The target is the mercuric ion binding protein from Aquisalimonas, or possibly one domain of it.

Target sequence: MKTFTTNAVLATLIGLSWAAAAQGAERTVTLEVEGMTCVTCPYMVEQSLKGVDGVVDASASMETGTAEVTFDDKRAEVEALTSATANAGFPSRVHE

Starting nanobody, numbered sequentially along the chain: QVQLQESGGGSVQAGGSLKLSCAASGRTISIYPMGWFRQAPGQDREFVATIDIDGSTYYADSVKGRFTISRDNAKNTGYLQMNSLKPEDTAVYYCAAEITDDDGSGGPQMYWGQGTQVTVSS

Here is the predicted structure of the unmutated complex.
């Protein structure tokens, strides 16, 4: 006589590990960037931005003095973007 | 006075190759940073590649592995070898140089060529 009820609760753990992949909130902002006055300056700005965790893409224009940054807004904050360019020697602010 | 003259643009099918030249006159460019930029219709001029005075090269991610910047100091000429061309590479390509006066009294100044059209058809 056995009364073992085997309830497989382990299936719920698999479901939990699966759910994290559904949330990608990509946001694009434009920064006004100062001091892009050299042939390599746009590259340096782009690399400083791409070094921020959560940045998907960055494109700098010395013609307009701006950079467009696409990022996961759950992994990166705008303050991290402007700090990155400032640390590279290019002060910036969000273009509204 | 410094003058930059691009050549080598044209039309090519996707997957093709072009080599752009940037001939400089008035100053030797081998001791100055130089680069290539491009502007597609309705877009801002964007960075493509630079070569620094020490020979270090830098590329936009969109062209890395396909484009090679170089220069020939004896000819006072810079080059952009463009391989595996795509329709999205269609643009006017500009040569640029960052040049400082011989006496060092002024800061570096940017000089631009007139641009050369590159058209990549699919």
């Amino acid at each position: 006589m056995k009364t073992f009820t085997t309830n497989a609760v382990l299936a719920t753990l698999i479901g939990l590990s699966w759910a994290a992949a559904a949330q990608g909130a990509e946001r694009t902002v434009t920064l006004e960037v100062e001091g892009m006055t050299c042939v390599t300056c746009p590259y340096m700005v782009e690399q400083s931005l791409k070094g921020v965790d959560g940045v998907v893409d960055a494109s700098a224009s010395m013609e307009t003095g701006t950079a467009e940054v696409t990022f996961d807004d759950k992994r990166a904050e705008v303050e991290a973007l402007t700090s990155a360019t400032a640390n590279a020697g290019f002060p910036s602010r969000v273009h509204e | 006075q410094v003058q930059l003259q691009e050549s080598g643009g044209g039309s090519v099918q996707a997957g093709g190759s072009l080599k752009l030249s940037c001939a400089a006159s008035g100053r030797t460019i081998s001791i100055y940073p130089m680069g290539w930029f491009r502007q597609a219709p309705g877009q801002d001029r964007e960075f493509v590649a630079t070569i620094d005075i020490d020979g270090s090269t830098y590329y936009a991610d969109s062209v890395k592995g396909r484009f090679t910047i170089s220069r020939d100091n004896a000819k006072n000429t810079g080059y952009l070898q463009m391989n595996s061309l795509k329709p999205e590479d269609t643009a006017v390509y500009y040569c640029a140089a960052e040049i400082t006066d011989d006496d060092g009294s002024g800061g570096p100044q940017m000089y631009w060529g007139q641009g050369t059209q590159v058209t990549v058809s699919s």

All structures and outcomes here are computed predictions, and none has been measured in an experiment.

## Design 1: Y58L

The nanobody swap Y58L, in CDR2, is predicted to bind far worse than the starting design. The tyrosine lies against the target's helical residues T40 and Y43, and with leucine no reliable binding pose emerges. In this setting, the smaller side chain may cover that patch too poorly.

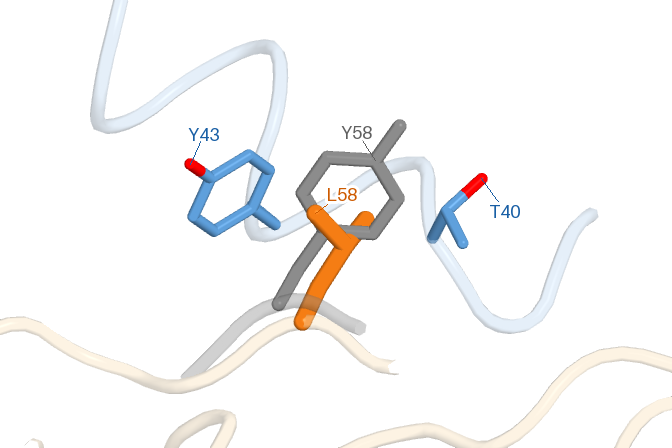
Y58L beside target T40 and Y43, with the old side chain in gray, the new one in orange and target residues in blue. Each close-up shows one of several predicted models, with close polar atoms joined by dashes; a bond that most other predictions lack is treated as absent in the text.

## Design 2: T50V/A96R

With T50V/A96R, the modelled interface deteriorates sharply. T50 in CDR2 rests against target V39, which A96 in CDR3 only grazes, and the variant cannot be placed with confidence. Losing a hydroxyl or putting a long, charged arginine near a nonpolar valine could be responsible.

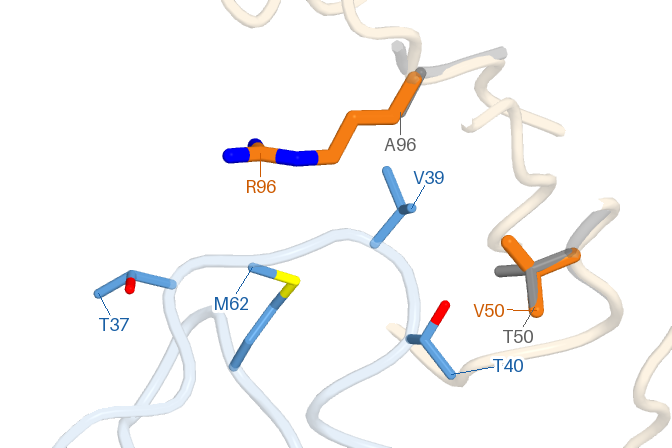
T50V/A96R overlaid on the earlier pose, with target T37, V39, T40 and M62.

## Design 3: P33A/Y58N/E98L/M110W

The combination P33A/Y58N/E98L/M110W is predicted to be very harmful. Besides changing Y58, it replaces P33 in CDR1, which brushes target V39, and E98 and M110 in CDR3, which both cover target C38 and V39. No convincing pose remains, and the blame cannot be divided among the four swaps.

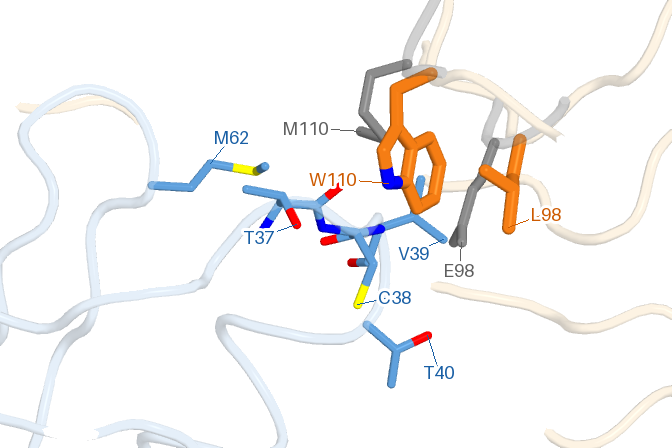
M110W and E98L overlaid on the earlier pose, with target T37, C38, V39, T40 and M62.

## Design 4: Y58W/E98S

Y58W/E98S underperforms in silico by a wide margin. It puts a larger ring at the position facing target T40 and Y43, and a short, neutral side chain at the one facing C38 and V39. Either could spoil the fit, but the pose is too uncertain to show how.

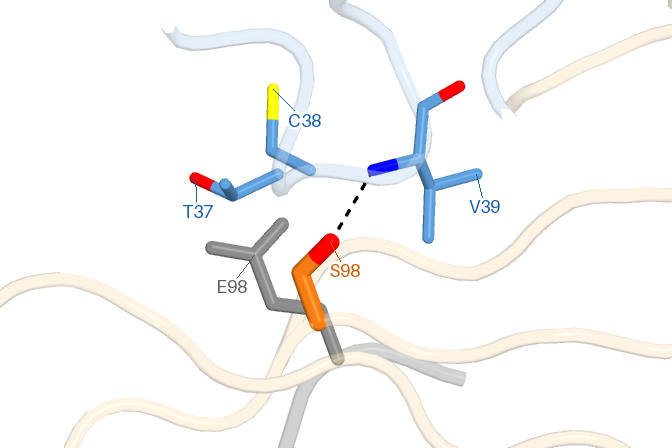
E98S with target T37, C38 and V39.

## Design 5: P33V/Y58F

Pairing the swaps P33V/Y58F gives a design predicted to bind much worse. Phenylalanine keeps the ring that meets target T40 and Y43 and drops only the hydroxyl, while valine replaces a rigid proline near target V39. Modest as these changes look, together they leave no dependable pose.

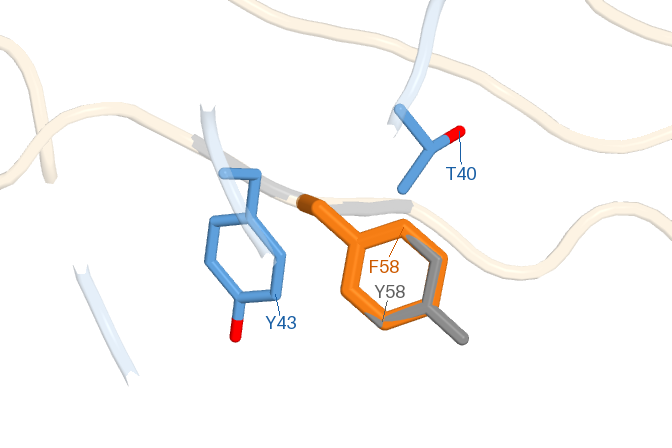
Y58F overlaid on the earlier pose, with target T40 and Y43.

## Design 6: G35S

On its own, G35S in CDR1 is predicted to be strongly harmful. The glycine makes only glancing contact with target V39, and the serine variant has no settled placement. A plausible reading is that having no side chain here leaves room for the valine.

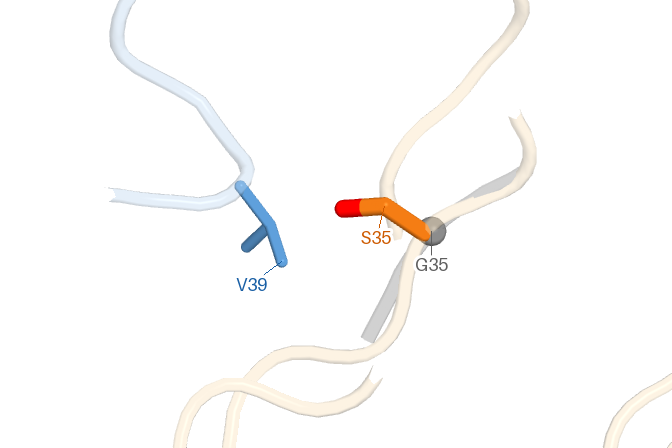
G35S overlaid on the earlier pose, with target V39.

## Design 7: I99V/G107P

The CDR3 pair I99V/G107P outperforms the starting design in silico and becomes the running best. Neither position holds a steady contact with the target before or after, and the binder's M110 loses its contact with target M62, so contacts do not explain the gain. Proline might stiffen the loop, though neither swap is tested alone.

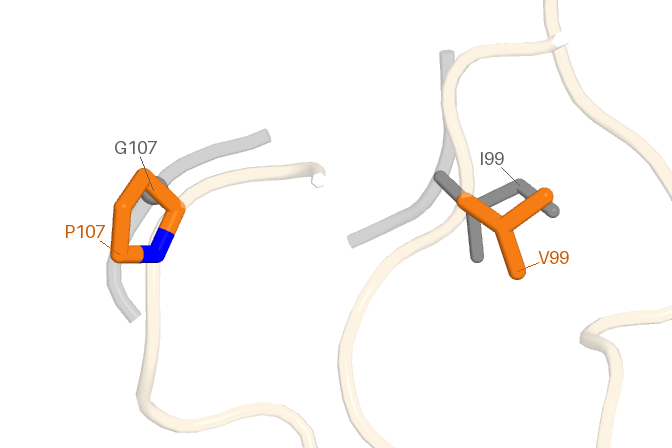
I99V/G107P, with no target residue close enough to draw.

## Design 8: Y58V/A96V/A97W/E98L

Adding Y58V/A96V/A97W/E98L makes the modelled interface deteriorate severely. In the running best, E98 touches target C38 and V39 and hydrogen-bonds to the V39 backbone, which a leucine side chain cannot do. Two alanines that skim V39 also gain bulk, and Y58 loses its ring. Any of these could explain why no reliable pose is found.

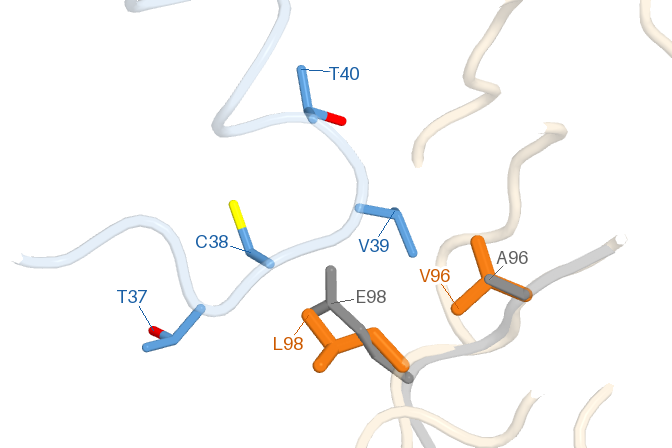
E98L and A96V overlaid on the earlier pose, with target T37, C38, V39 and T40.

## Design 9: Y58L

Y58L, now made alongside the retained I99V/G107P, is predicted to bind far worse than the running best. The tyrosine's contacts with target T40 and Y43 again give way to an uncertain pose, so the CDR3 changes do not make up for this swap.

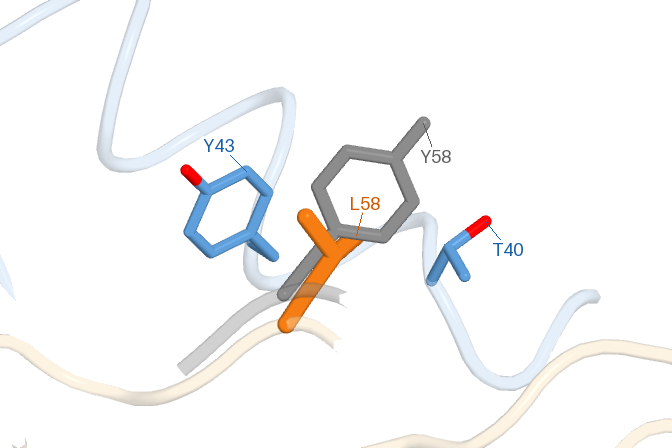
Y58L with target T40 and Y43.

## Design 10: P33M/G35F/Y58W/Y59F

In silico, P33M/G35F/Y58W/Y59F greatly underperforms. The binder's side chains grow at 33 and 35, beside target V39, and at 58, while Y59 loses its hydroxyl at the edge of target Y43. Crowding is a reasonable guess, although there is no trustworthy pose to confirm it.

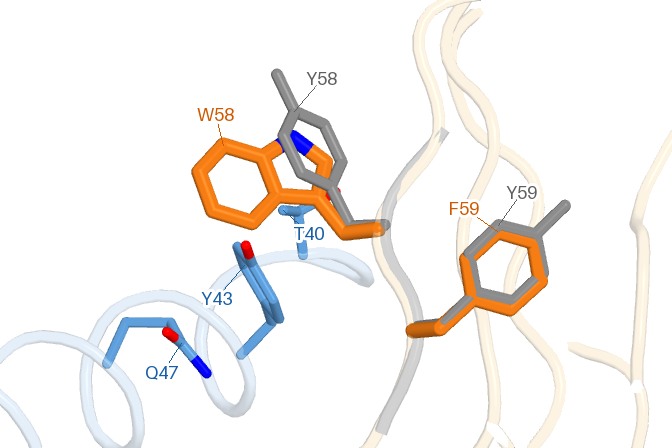
Y58W and Y59F overlaid on the earlier pose, with target T40, Y43 and Q47.

## Design 11: E98D

With E98D in CDR3, the modelled interface improves, and the swap joins the running best. Aspartate keeps glutamate's contacts with target C38 and V39, including the hydrogen bond to the V39 backbone. Elsewhere, the binder's M110 regains target M62, and framework residue D44 recovers a hydrogen bond to target S61 that the starting design also has. The same acidic group on a side chain one carbon shorter may let the surfaces settle together more comfortably.

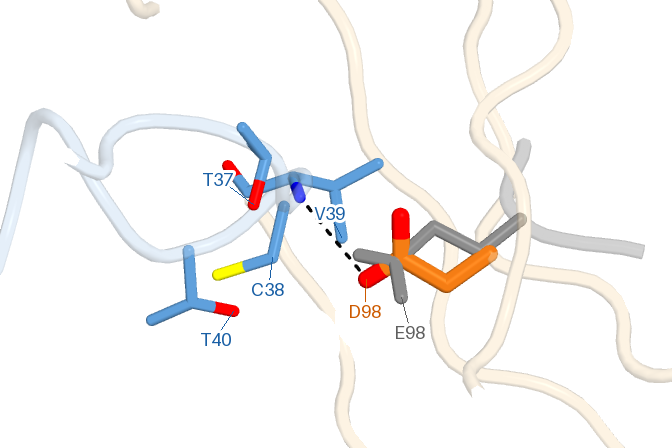
E98D with target T37, C38, V39 and T40.

## Design 12: T50A/Y58G/Y59L/D98P

T50A/Y58G/Y59L/D98P is predicted to be highly harmful. In the running best, T50 hydrogen-bonds to target T40 and D98 to the backbone of target V39. The new side chains can make neither bond, and two CDR2 rings disappear as well, which may be why no clear pose survives.

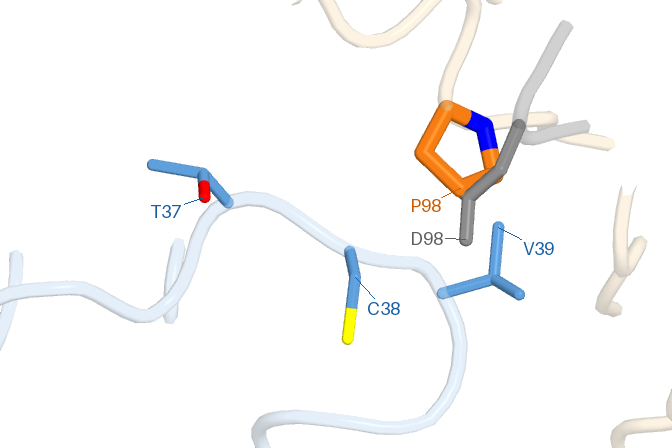
D98P overlaid on the earlier pose, with target T37, C38 and V39.

## Design 13: Y58I/A97F

The design carrying Y58I/A97F is predicted to bind much worse. It does keep a pose, in which I58 touches target Y43 but no longer reaches T40. The binder's F97 only grazes target V39, as alanine did, and M110 picks up target T37. The lost T40 contact may matter, though the bulk added to CDR3 could too.

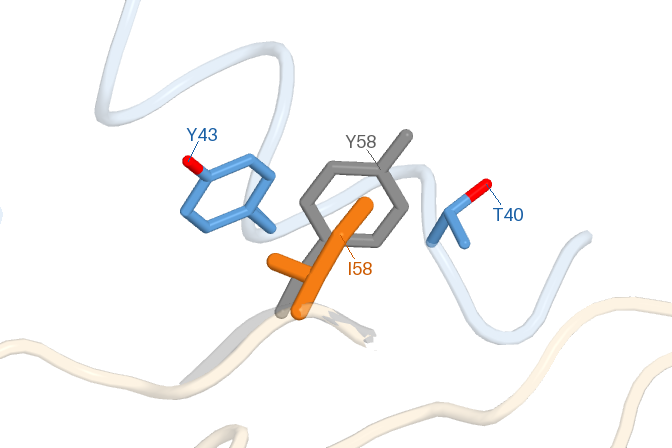
Y58I with target T40 and Y43.

## Design 14: P33R/G35I/D98N/M110Y

The modelled interface deteriorates steeply with P33R/G35I/D98N/M110Y. All four positions border target V39, and three get larger side chains while the fourth loses its negative charge. The variant has no credible pose, so crowding and charge both remain possible causes.

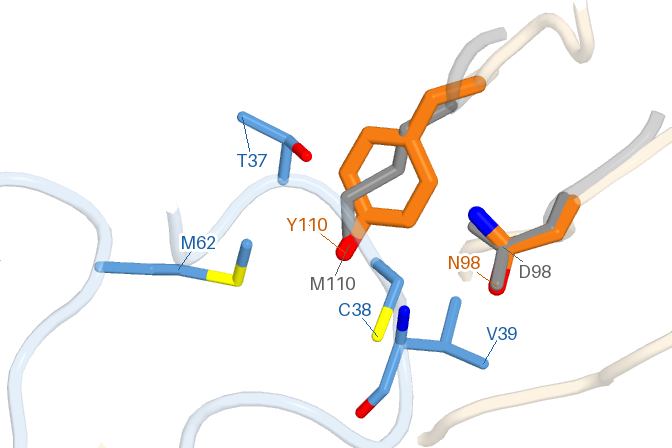
M110Y and D98N overlaid on the earlier pose, with target T37, C38, V39 and M62.

## Design 15: Y58F/D98G

Y58F/D98G heavily underperforms the running best in silico. Glycine removes the side chain that holds target C38 and V39 and may loosen CDR3, while phenylalanine removes a hydroxyl from the ring facing target T40 and Y43. The pose becomes uncertain, and the two effects cannot be separated.

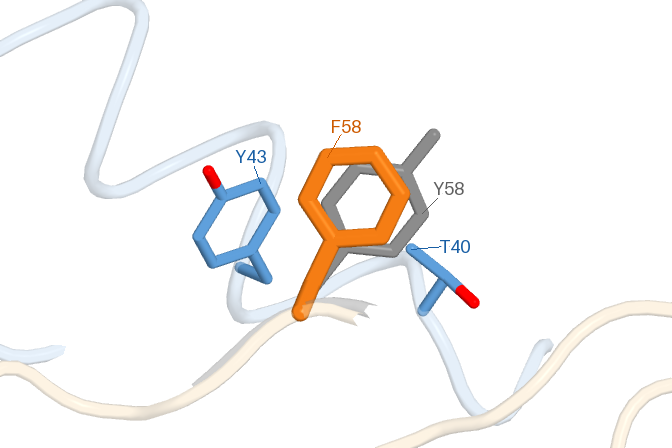
Y58F overlaid on the earlier pose, with target T40 and Y43.

## Design 16: P33V/T50S/S56D/Y58L

The combination P33V/T50S/S56D/Y58L is predicted to bind better, and all four swaps are carried forward. V33 now sits against target V39, which proline only brushed, and L58 keeps contact with both target T40 and Y43. S50 gives up threonine's hydrogen bond to T40 and only skims V39 and T40. Position 56 has no steady target contact either way.

Y58L alone is predicted to be very harmful in two earlier backgrounds, so its effect appears to depend on its neighbors. Perhaps the smaller residue at 50 or the added contact at 33 helps leucine fit, but no single swap can take the credit.

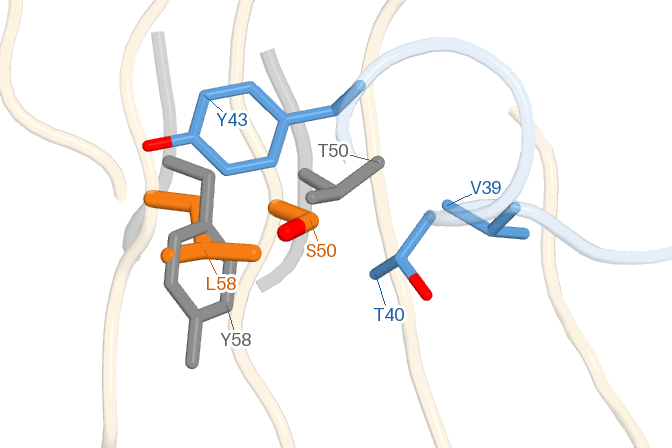
Y58L and T50S with target V39, T40 and Y43.

## Design 17: D98N

The single swap D98N is predicted to be very harmful. Aspartate lies against target C38 and V39 and bonds to the V39 backbone, whereas the similarly sized asparagine yields no reliable pose. This suggests that the charged carboxylate, a stronger hydrogen-bond acceptor than an amide, matters beyond its shape.

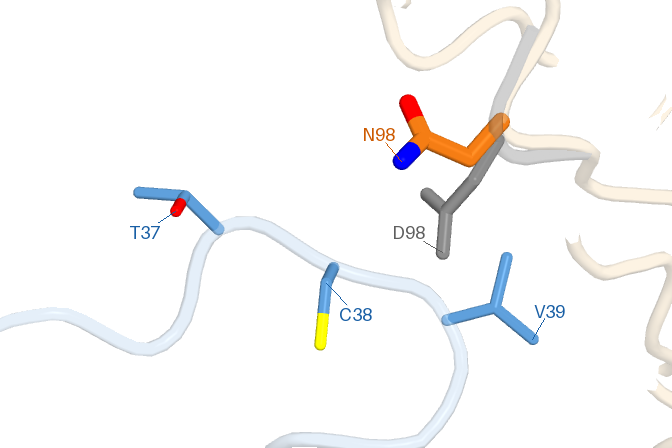
D98N overlaid on the earlier pose, with target T37, C38 and V39.

## Design 18: V33T/D98F

With V33T/D98F, the nanobody is predicted to bind far worse. Threonine brings a polar group to a nonpolar contact with target V39, and phenylalanine cannot make aspartate's bond to that residue's backbone. The lack of a clear pose fits a need for an acid at 98, though V33T may contribute.

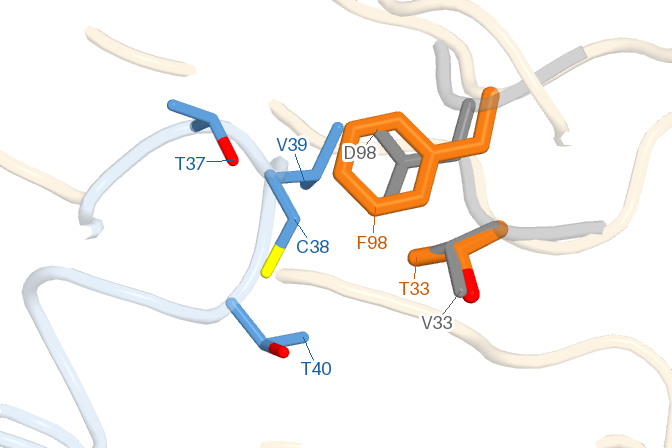
D98F and V33T overlaid on the earlier pose, with target T37, C38, V39 and T40.

## What this target wants

The overall best is design 16, which carries P33V/T50S/S56D/Y58L/E98D/I99V/G107P. It has a confidently modelled interface and is predicted to bind far better than the start.

Final sequence: QVQLQESGGGSVQAGGSLKLSCAASGRTISIYVMGWFRQAPGQDREFVASIDIDGDTLYADSVKGRFTISRDNAKNTGYLQMNSLKPEDTAVYYCAADVTDDDGSGPPQMYWGQGTQVTVSS

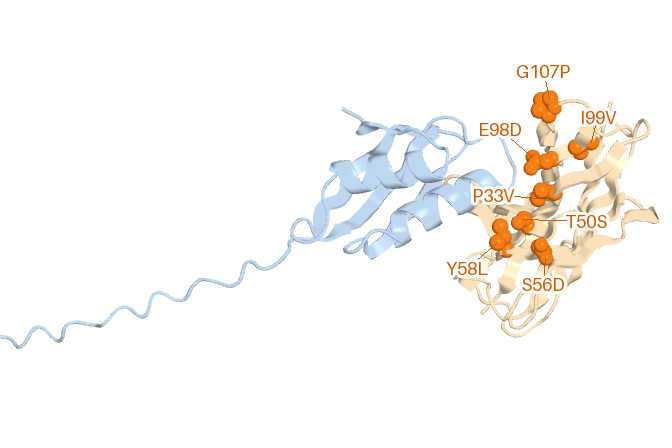
The whole final complex, with the target in pale blue, the binder in pale orange and side chains that differ from the start as orange spheres.

The predictions favor a binder that surrounds target V39 with nonpolar side chains, here V33, F37 and M110, the last two also reaching target M62. They also favor an acid at binder position 98 to hydrogen-bond with the V39 backbone, with aspartate ahead of glutamate.

On the target's helix, the binder's L58 covers T40 and Y43, and its F47 also meets Y43. Tyrosine is the favored residue at 58 in the original surroundings, and leucine comes out ahead only together with P33V/T50S/S56D.

The framework adds polar contacts: binder D44 hydrogen-bonds to target S61, binder R45 has a backbone hydrogen bond with target E63, and binder D61 forms a salt bridge with target K50. D44 also sits near the like-charged E63. No framework position is varied, so their importance is inferred from the structure alone.

The predictions argue against removing the charge at binder position 98 or giving G35 a side chain. Extra bulk at 96, 97 or 110 also looks risky, though it appears only alongside other swaps. They favor keeping the fit around target V39 snug and judging position 58 together with its neighbors.